The target was the RVP_2 domain-containing protein from Ensete ventricosum.

Target sequence: MKVGGLLKHQPITVLIDTGSTNNFMNSKVATRMALHIKVCIKFDVKVVDSQILKCDQRCTQVKLLLQDQEIIVDFFLLPLDDYETLLGIEWLTTLGNVS

Starting minibinder: ESAFETFFKKVGKRGSFSSSDFQMALLFLQHSMKKESSRNRKKSLIREFFRLLEEMRPKNPKEFRTHVENFAKALPDFADVIFREFRDFLKKLQ

Every structure and binding outcome here was computed rather than measured.

Consider Thr6→Phe, Gln23→Leu and Met56→His, which together greatly worsened predicted binding relative to the starting binder. Binder Thr6 had rested against target Gln69, and binder Gln23 had touched target Thr18 and hydrogen-bonded to its backbone, while binder Met56 had no lasting contact. A leucine side chain cannot make that hydrogen bond, but the mutant could not be placed reliably on the target, and no single mutation could be blamed. The start remained the incumbent.

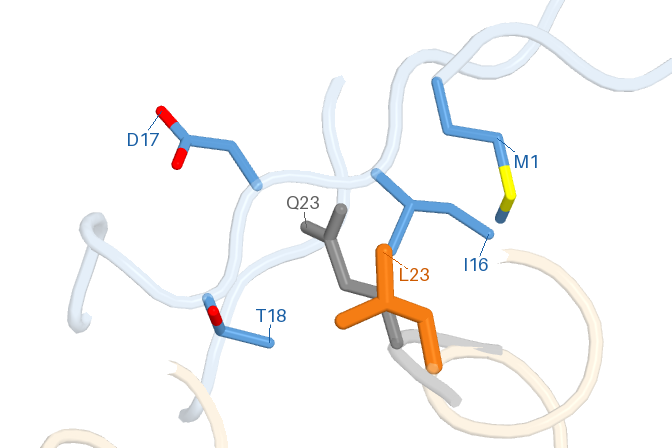
Gln23→Leu is shown with the old side chain in gray, the new one in orange, and target Met1, Ile16, Asp17 and Thr18 in blue. The close-ups each come from a single predicted structure, whose polar contacts are dashed; the discussion ignores those that don't recur across predictions.

Predicted affinity after Arg39→Leu and His67→Arg stood far below the incumbent's. Binder Arg39 had no regular partner on the target, whereas His67, on the binder's fourth helix, had packed against and hydrogen-bonded to target Thr18. No dependable pose emerged. A long, charged arginine may have been a poor substitute for the compact ring, although the other mutation could also have contributed.

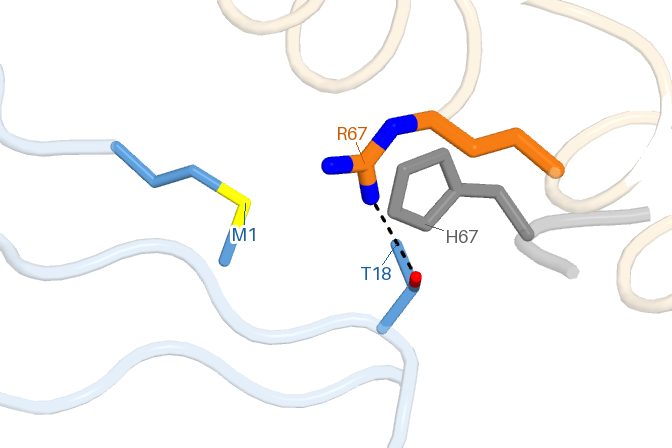
His67→Arg is shown with target Met1 and Thr18.

In silico, Met24→Arg with Phe71→Leu lowered affinity sharply. Met24, on the binder's second helix, had nestled among target Val3, Ile16, Leu66 and Gln67, and binder Phe71 had leaned on target Ile89. The mutant's placement was uncertain. Burying a charge in a mostly hydrophobic patch is usually costly, which made the arginine a reasonable suspect, but its effect was not separated from the loss of the aromatic ring.

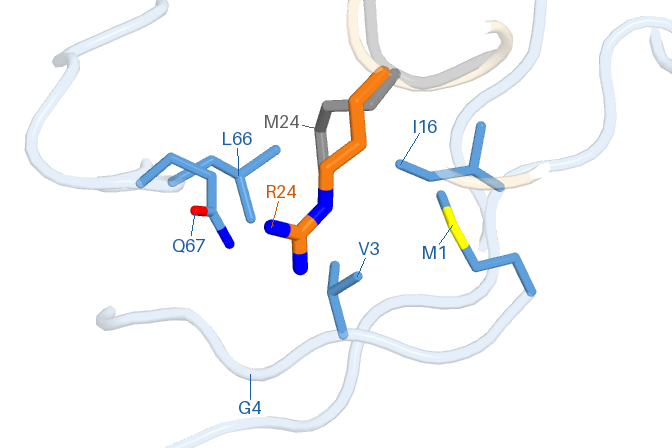
Met24→Arg is overlaid on the incumbent's pose, with target Met1, Val3, Gly4, Ile16, Leu66 and Gln67.

For His31→Leu with Ser37→Pro, the computed verdict was much weaker binding. Binder His31 had sat against target Ile71, while Ser37, in a binder loop, had only grazed target Asn97. Leucine might have fitted less well than the flat histidine ring, or proline might have constrained the loop. Without a trustworthy pose for the mutant, the contacts could not settle it.

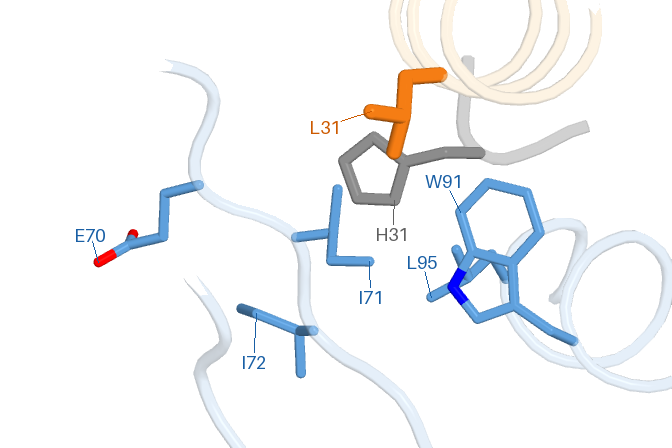
His31→Leu appears beside target Glu70, Ile71, Ile72, Trp91 and Leu95.

Consider Phe71→His on its own, which worsened predicted binding. The binder's phenylalanine had offered a nonpolar face to target Ile89, and with histidine there the complex was no longer well defined. Histidine is also aromatic, but it is smaller and more polar, so this position probably depended on hydrophobic surface more than on simply having a ring.

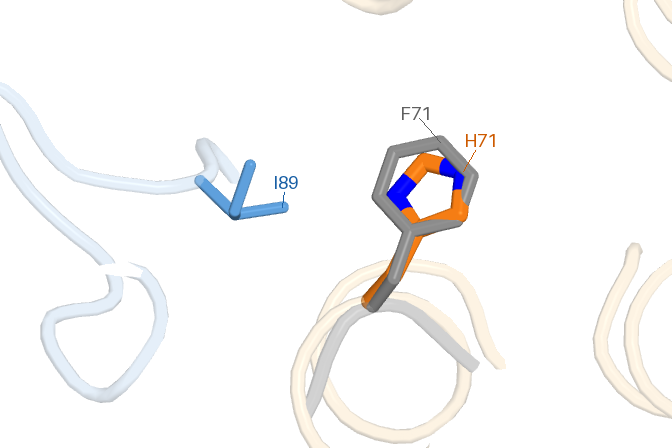
Phe71→His is shown next to target Ile89.

Modelled affinity after Ser20→Tyr and Phe28→Thr fell below the incumbent's. Binder Ser20 had touched target Met1, and binder Phe28 had spanned target Leu66, Gln67, Gln69 and Ile71. The mutant had no convincing placement. Threonine seemed too short to cover what the phenyl ring had covered, though crowding by the new tyrosine was also possible.

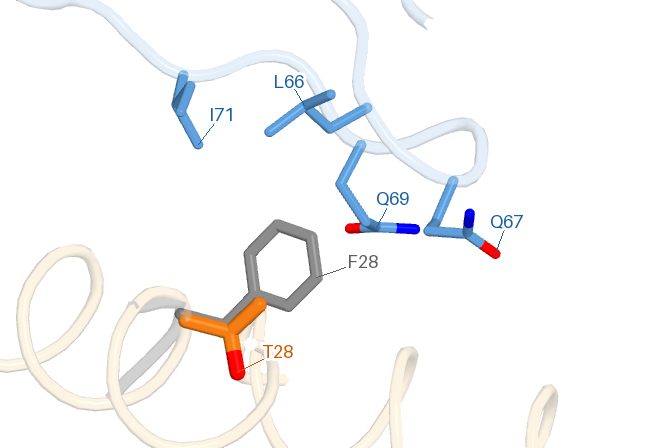
Phe28→Thr is superimposed on the incumbent's pose, with target Leu66, Gln67, Gln69 and Ile71.

In silico, Ala3→Val, Gln23→Ile and Lys42→Arg raised affinity, and this mutant became the incumbent. Binder Val3 met target Gln69, as alanine had. Binder Ile23 gave up the hydrogen bond to the backbone of target Thr18, but still touched that residue and also reached target Met1 and Ile16. Binder Lys42 had brushed target Asn97, while the arginine found no steady partner.

The wider hydrophobic contact at position 23 was a plausible source of the gain, though it was not isolated. Leucine there had been part of a much poorer mutant, so either side-chain shape or the accompanying mutations presumably mattered.

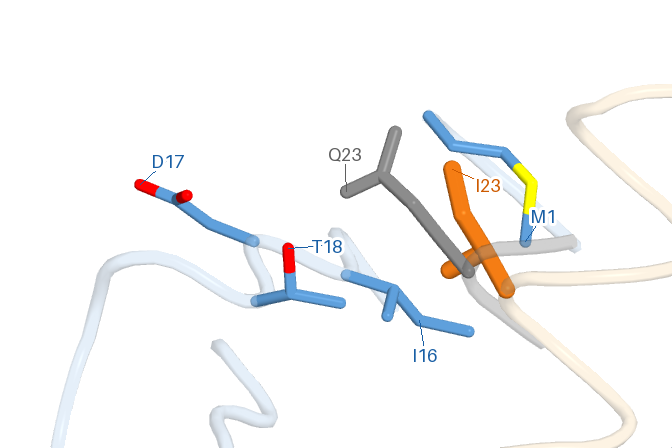
Gln23→Ile is shown among target Met1, Ile16, Asp17 and Thr18.

For Phe28→Asp, the prediction was far weaker binding than the new incumbent's. This mutation removed the binder ring that had lain across target Leu66, Gln67, Gln69 and Ile71, and left no reliable pose. A short carboxylate is expensive to strip of water beside leucine and isoleucine. Along with the earlier threonine mutant, this suggested a need for a large nonpolar side chain here.

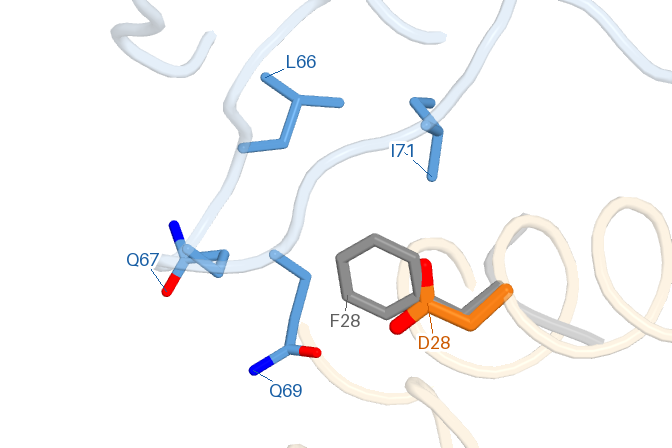
Phe28→Asp is overlaid on the incumbent's pose, with target Leu66, Gln67, Gln69 and Ile71.

Consider Ala74→Thr, which made computed binding much worse. The binder's alanine had tucked its methyl group against target Ile89, whereas threonine contacted target Thr21 and Trp91 instead. Touching more residues was no advantage here. The branched, polar side chain may have disturbed a close fit between the binder's fourth helix and target Ile89.

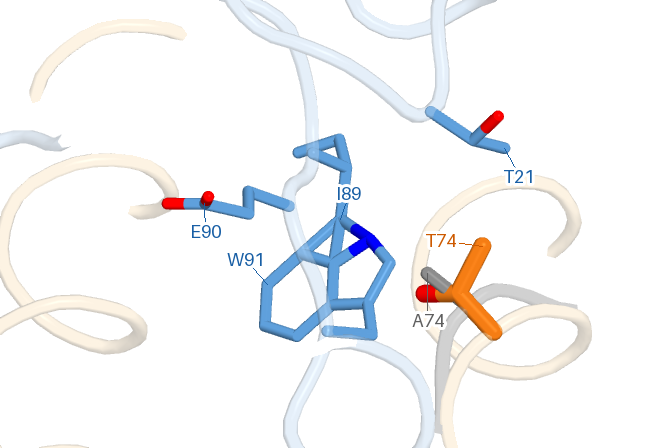
Ala74→Thr appears with target Thr21, Ile89, Glu90 and Trp91.

Predicted affinity after Leu27→Ile stood above the incumbent's, and the mutation was carried forward. Both binder side chains lay against target Ile16 and Leu87, so the contacts alone did not explain the gain. Isoleucine has the same size as leucine but branches nearer the backbone, and that shape may have matched this hydrophobic surface better.

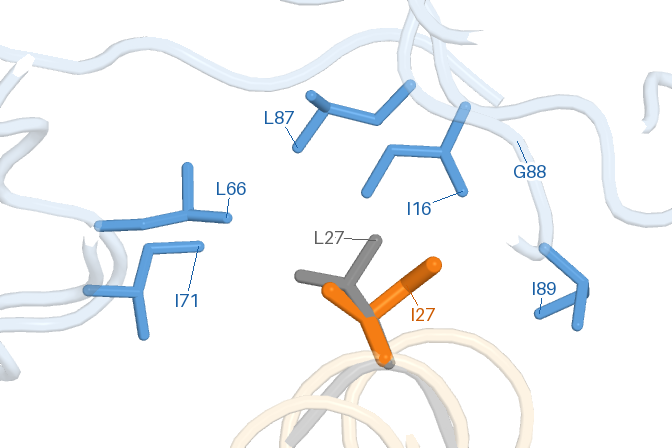
Leu27→Ile is shown with target Ile16, Leu66, Ile71, Leu87, Gly88 and Ile89.

In silico, Lys10→Gln with Ser37→Met lowered affinity by a wide margin. In the incumbent, binder Lys10 had formed a salt bridge with target Asp68 and a hydrogen bond to the backbone of target Gln67, while binder Ser37 had no persistent contact. The mutant could not be positioned with confidence. Glutamine can donate hydrogen bonds but carries no charge, so the lost ion pair was the likelier cause, although it was not tested alone.

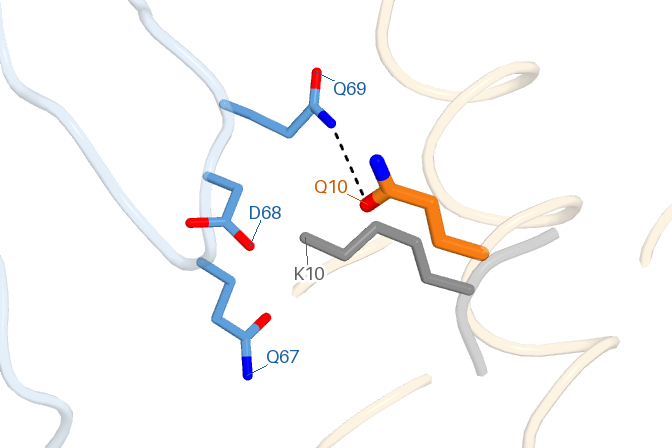
Lys10→Gln is shown beside target Gln67, Asp68 and Gln69.

For Gln30→Asp, the computed call was greatly weakened binding. Binder Gln30 had contacted target Ile89 and Glu90 and hydrogen-bonded to the latter's backbone. Aspartate kept only the contact with target Ile89. It probably lost the polar interaction without offering nonpolar surface in exchange, and its negative charge may have been unwelcome near the target's glutamate.

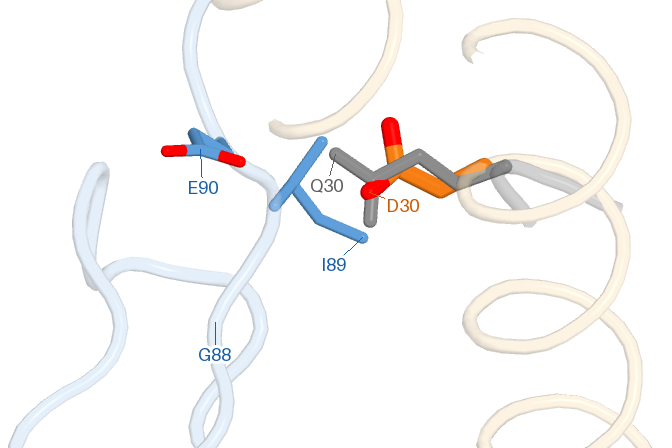
Gln30→Asp appears with target Gly88, Ile89 and Glu90.

Consider Val3→Leu with Gln30→Ile, which improved predicted binding and gave a new incumbent. Binder Val3 had by then been only skimming target Gln69 and Glu70, whereas leucine packed against Gln69 and hydrogen-bonded to it through its own backbone. Binder Ile30, like aspartate, kept only target Ile89, but met it with a hydrophobic side chain.

The pose also shifted. Binder Met33 and Lys34 gained contact with target Trp91, and Lys34 picked up a hydrogen bond to the backbone of target Glu90, perhaps compensating for the one glutamine had made. Binder His31 lost target Ile72, and binder Asn70 lost target Gly19. The improvement could not be assigned to either mutation alone.

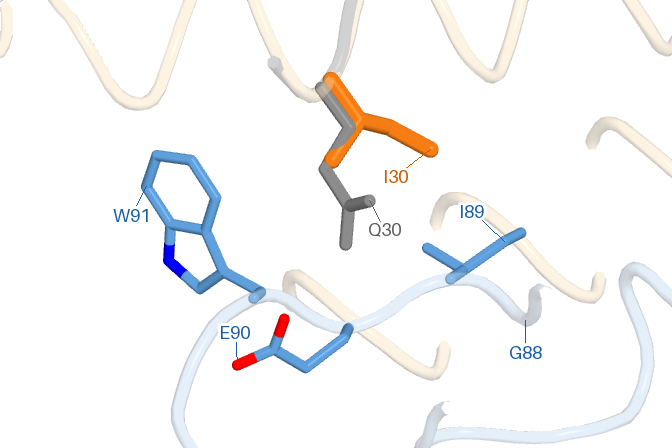
Gln30→Ile is shown with target Gly88, Ile89, Glu90 and Trp91.

Expected affinity after Met24→Arg, Arg42→Glu and Phe71→Tyr lay far below the incumbent's. Binder Met24 had been surrounded by target Met1, Val3, Ile16 and Gln67, binder Arg42 had come to rest on target Trp91, and binder Phe71 had still touched target Ile89. No credible pose remained. Both mutants carrying Arg24 fared very badly, consistent with a patch that disfavored charge, but both had other interface mutations too.

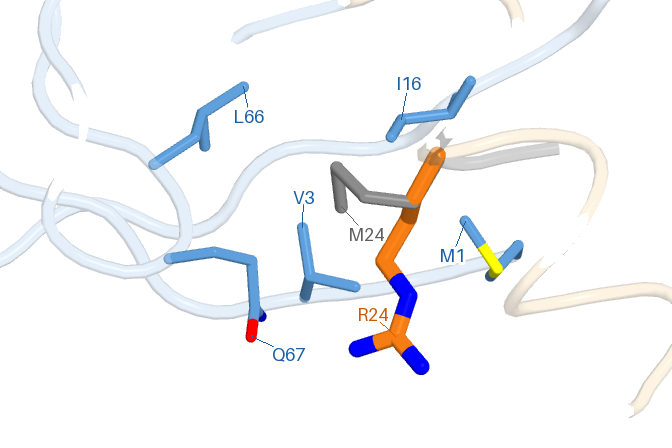
Met24→Arg is superimposed on the incumbent's pose, with target Met1, Val3, Ile16, Leu66 and Gln67.

In silico, Thr6→His, Lys34→Asp and Ala74→Thr cut affinity severely. Binder Thr6 had touched target Gln69, and binder Ala74 had touched target Ile89. Binder Lys34 had held target Glu90 through a salt bridge and a backbone hydrogen bond while lying against target Trp91. The mutant's pose was unresolved. Reversing the charge beside a glutamate probably hurt, but Ala74→Thr had already been very damaging by itself.

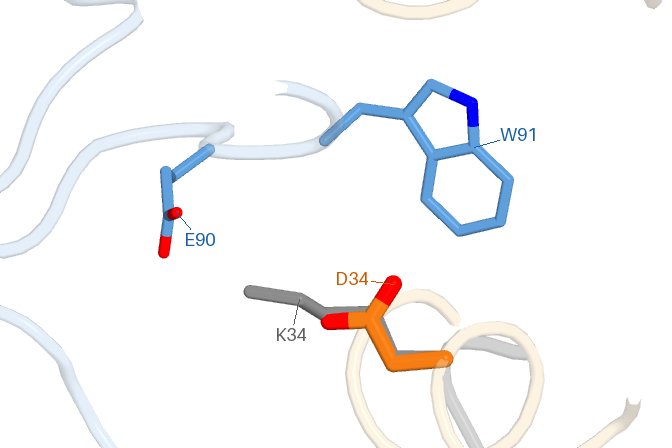
Lys34→Asp is overlaid on the incumbent's pose, with target Glu90 and Trp91.

For Ala74→Tyr, the modelled result was much weaker binding. The tyrosine retained target Ile89, reached target Gly19 and Thr21, and hydrogen-bonded to the Gly19 backbone. Elsewhere, however, binder Ile23 lost target Thr18, binder Met24 traded target Met1 for Leu66, and binder Lys34 lost its hydrogen bond to the backbone of target Glu90. Making room for the ring apparently unsettled the binder's second helix. As with threonine, going larger than alanine seemed to cost more than the new contacts returned.

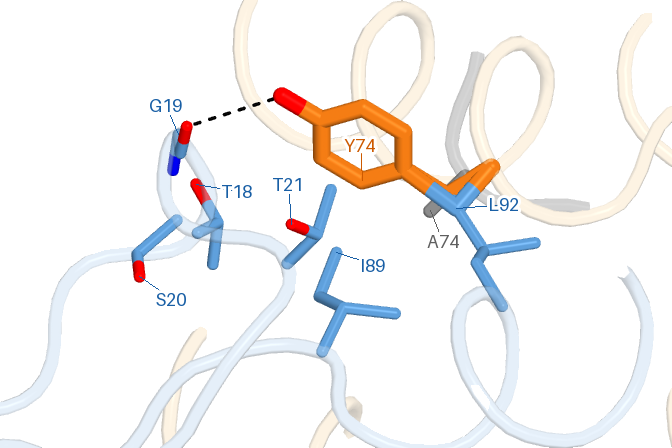
Ala74→Tyr appears among target Thr18, Gly19, Ser20, Thr21, Ile89 and Leu92.

Consider Thr6→Ser, His31→Tyr and Lys34→Ile, which together greatly worsened predicted binding. Binder Ser6 kept only a glancing contact with target Gln69. Binder Tyr31 stayed against target Ile71 and added a hydrogen bond to the backbone of target Ile72. Binder Ile34 touched target Leu95, giving up the lysine's interactions with target Glu90 and Trp91.

The pose moved, and binder Ile30 gained target Leu92. Meanwhile, binder Leu3 lost its hydrogen bond to target Gln69, binder Met24 lost target Met1, and binder Met33 lost target Trp91. Removing the lysine was a plausible cause, though the three effects were not separable.

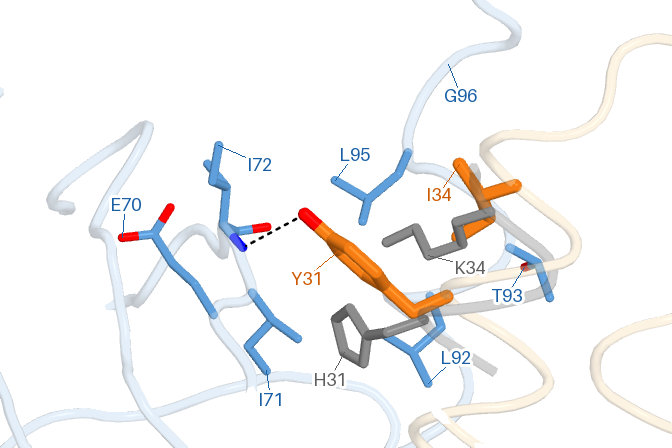
Lys34→Ile and His31→Tyr are shown with target Glu70, Ile71, Ile72, Leu92, Thr93, Leu95 and Gly96.

The best design overall was the incumbent established by Val3→Leu and Gln30→Ile. It differed from the start by Ala3→Leu, Gln23→Ile, Leu27→Ile, Gln30→Ile and Lys42→Arg. Its predicted binding was far better than the start's, and its interface was modelled with confidence.

Final sequence: ESLFETFFKKVGKRGSFSSSDFIMALIFLIHSMKKESSRNRRKSLIREFFRLLEEMRPKNPKEFRTHVENFAKALPDFADVIFREFRDFLKKLQ

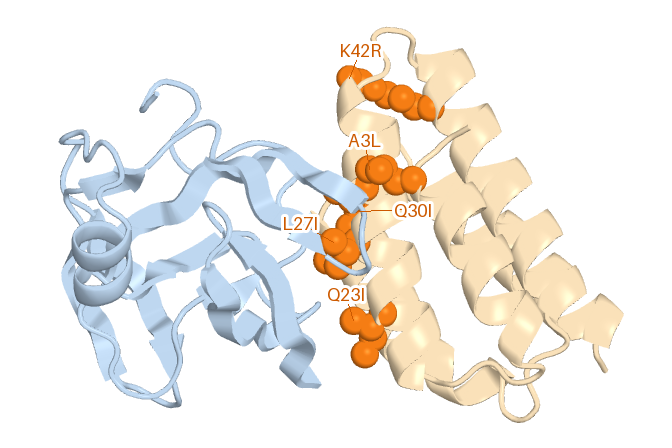
The whole final complex is shown with the target in pale blue, the binder in pale orange, and the side chains that differ from the start as orange spheres.

For this target, the predictions favored a largely hydrophobic face on the binder's second helix. Binder Ile23, Met24 and Ile27 gathered around target Ile16, binder Phe28 covered target Leu66, Gln67, Gln69 and Ile71, and binder Ile30 met target Ile89. Isoleucine was preferred to leucine at position 27, while the isoleucines at 23 and 30, and binder Leu3 against target Gln69, were favored only as parts of combinations. On the binder's fourth helix, the predictions preferred a nonpolar ring at 71 and a small alanine at 74, both against target Ile89.

Around that core, the favored design kept binder Lys10 and Lys34 paired with target Asp68 and Glu90 respectively, and binder His67 and Asn70 hydrogen-bonded to target Thr18. Binder His31 lay against target Ile71, and binder Met33, Lys34, Arg42, Leu75 and Phe78 contacted target Trp91, though none of these positions was tested alone. The clearest things to avoid in the binder were aspartate at 28 or 30, threonine or tyrosine at 74, and histidine at 71. With less certainty, the predictions also argued against arginine at 24 and against replacing the lysine at 10 or 34.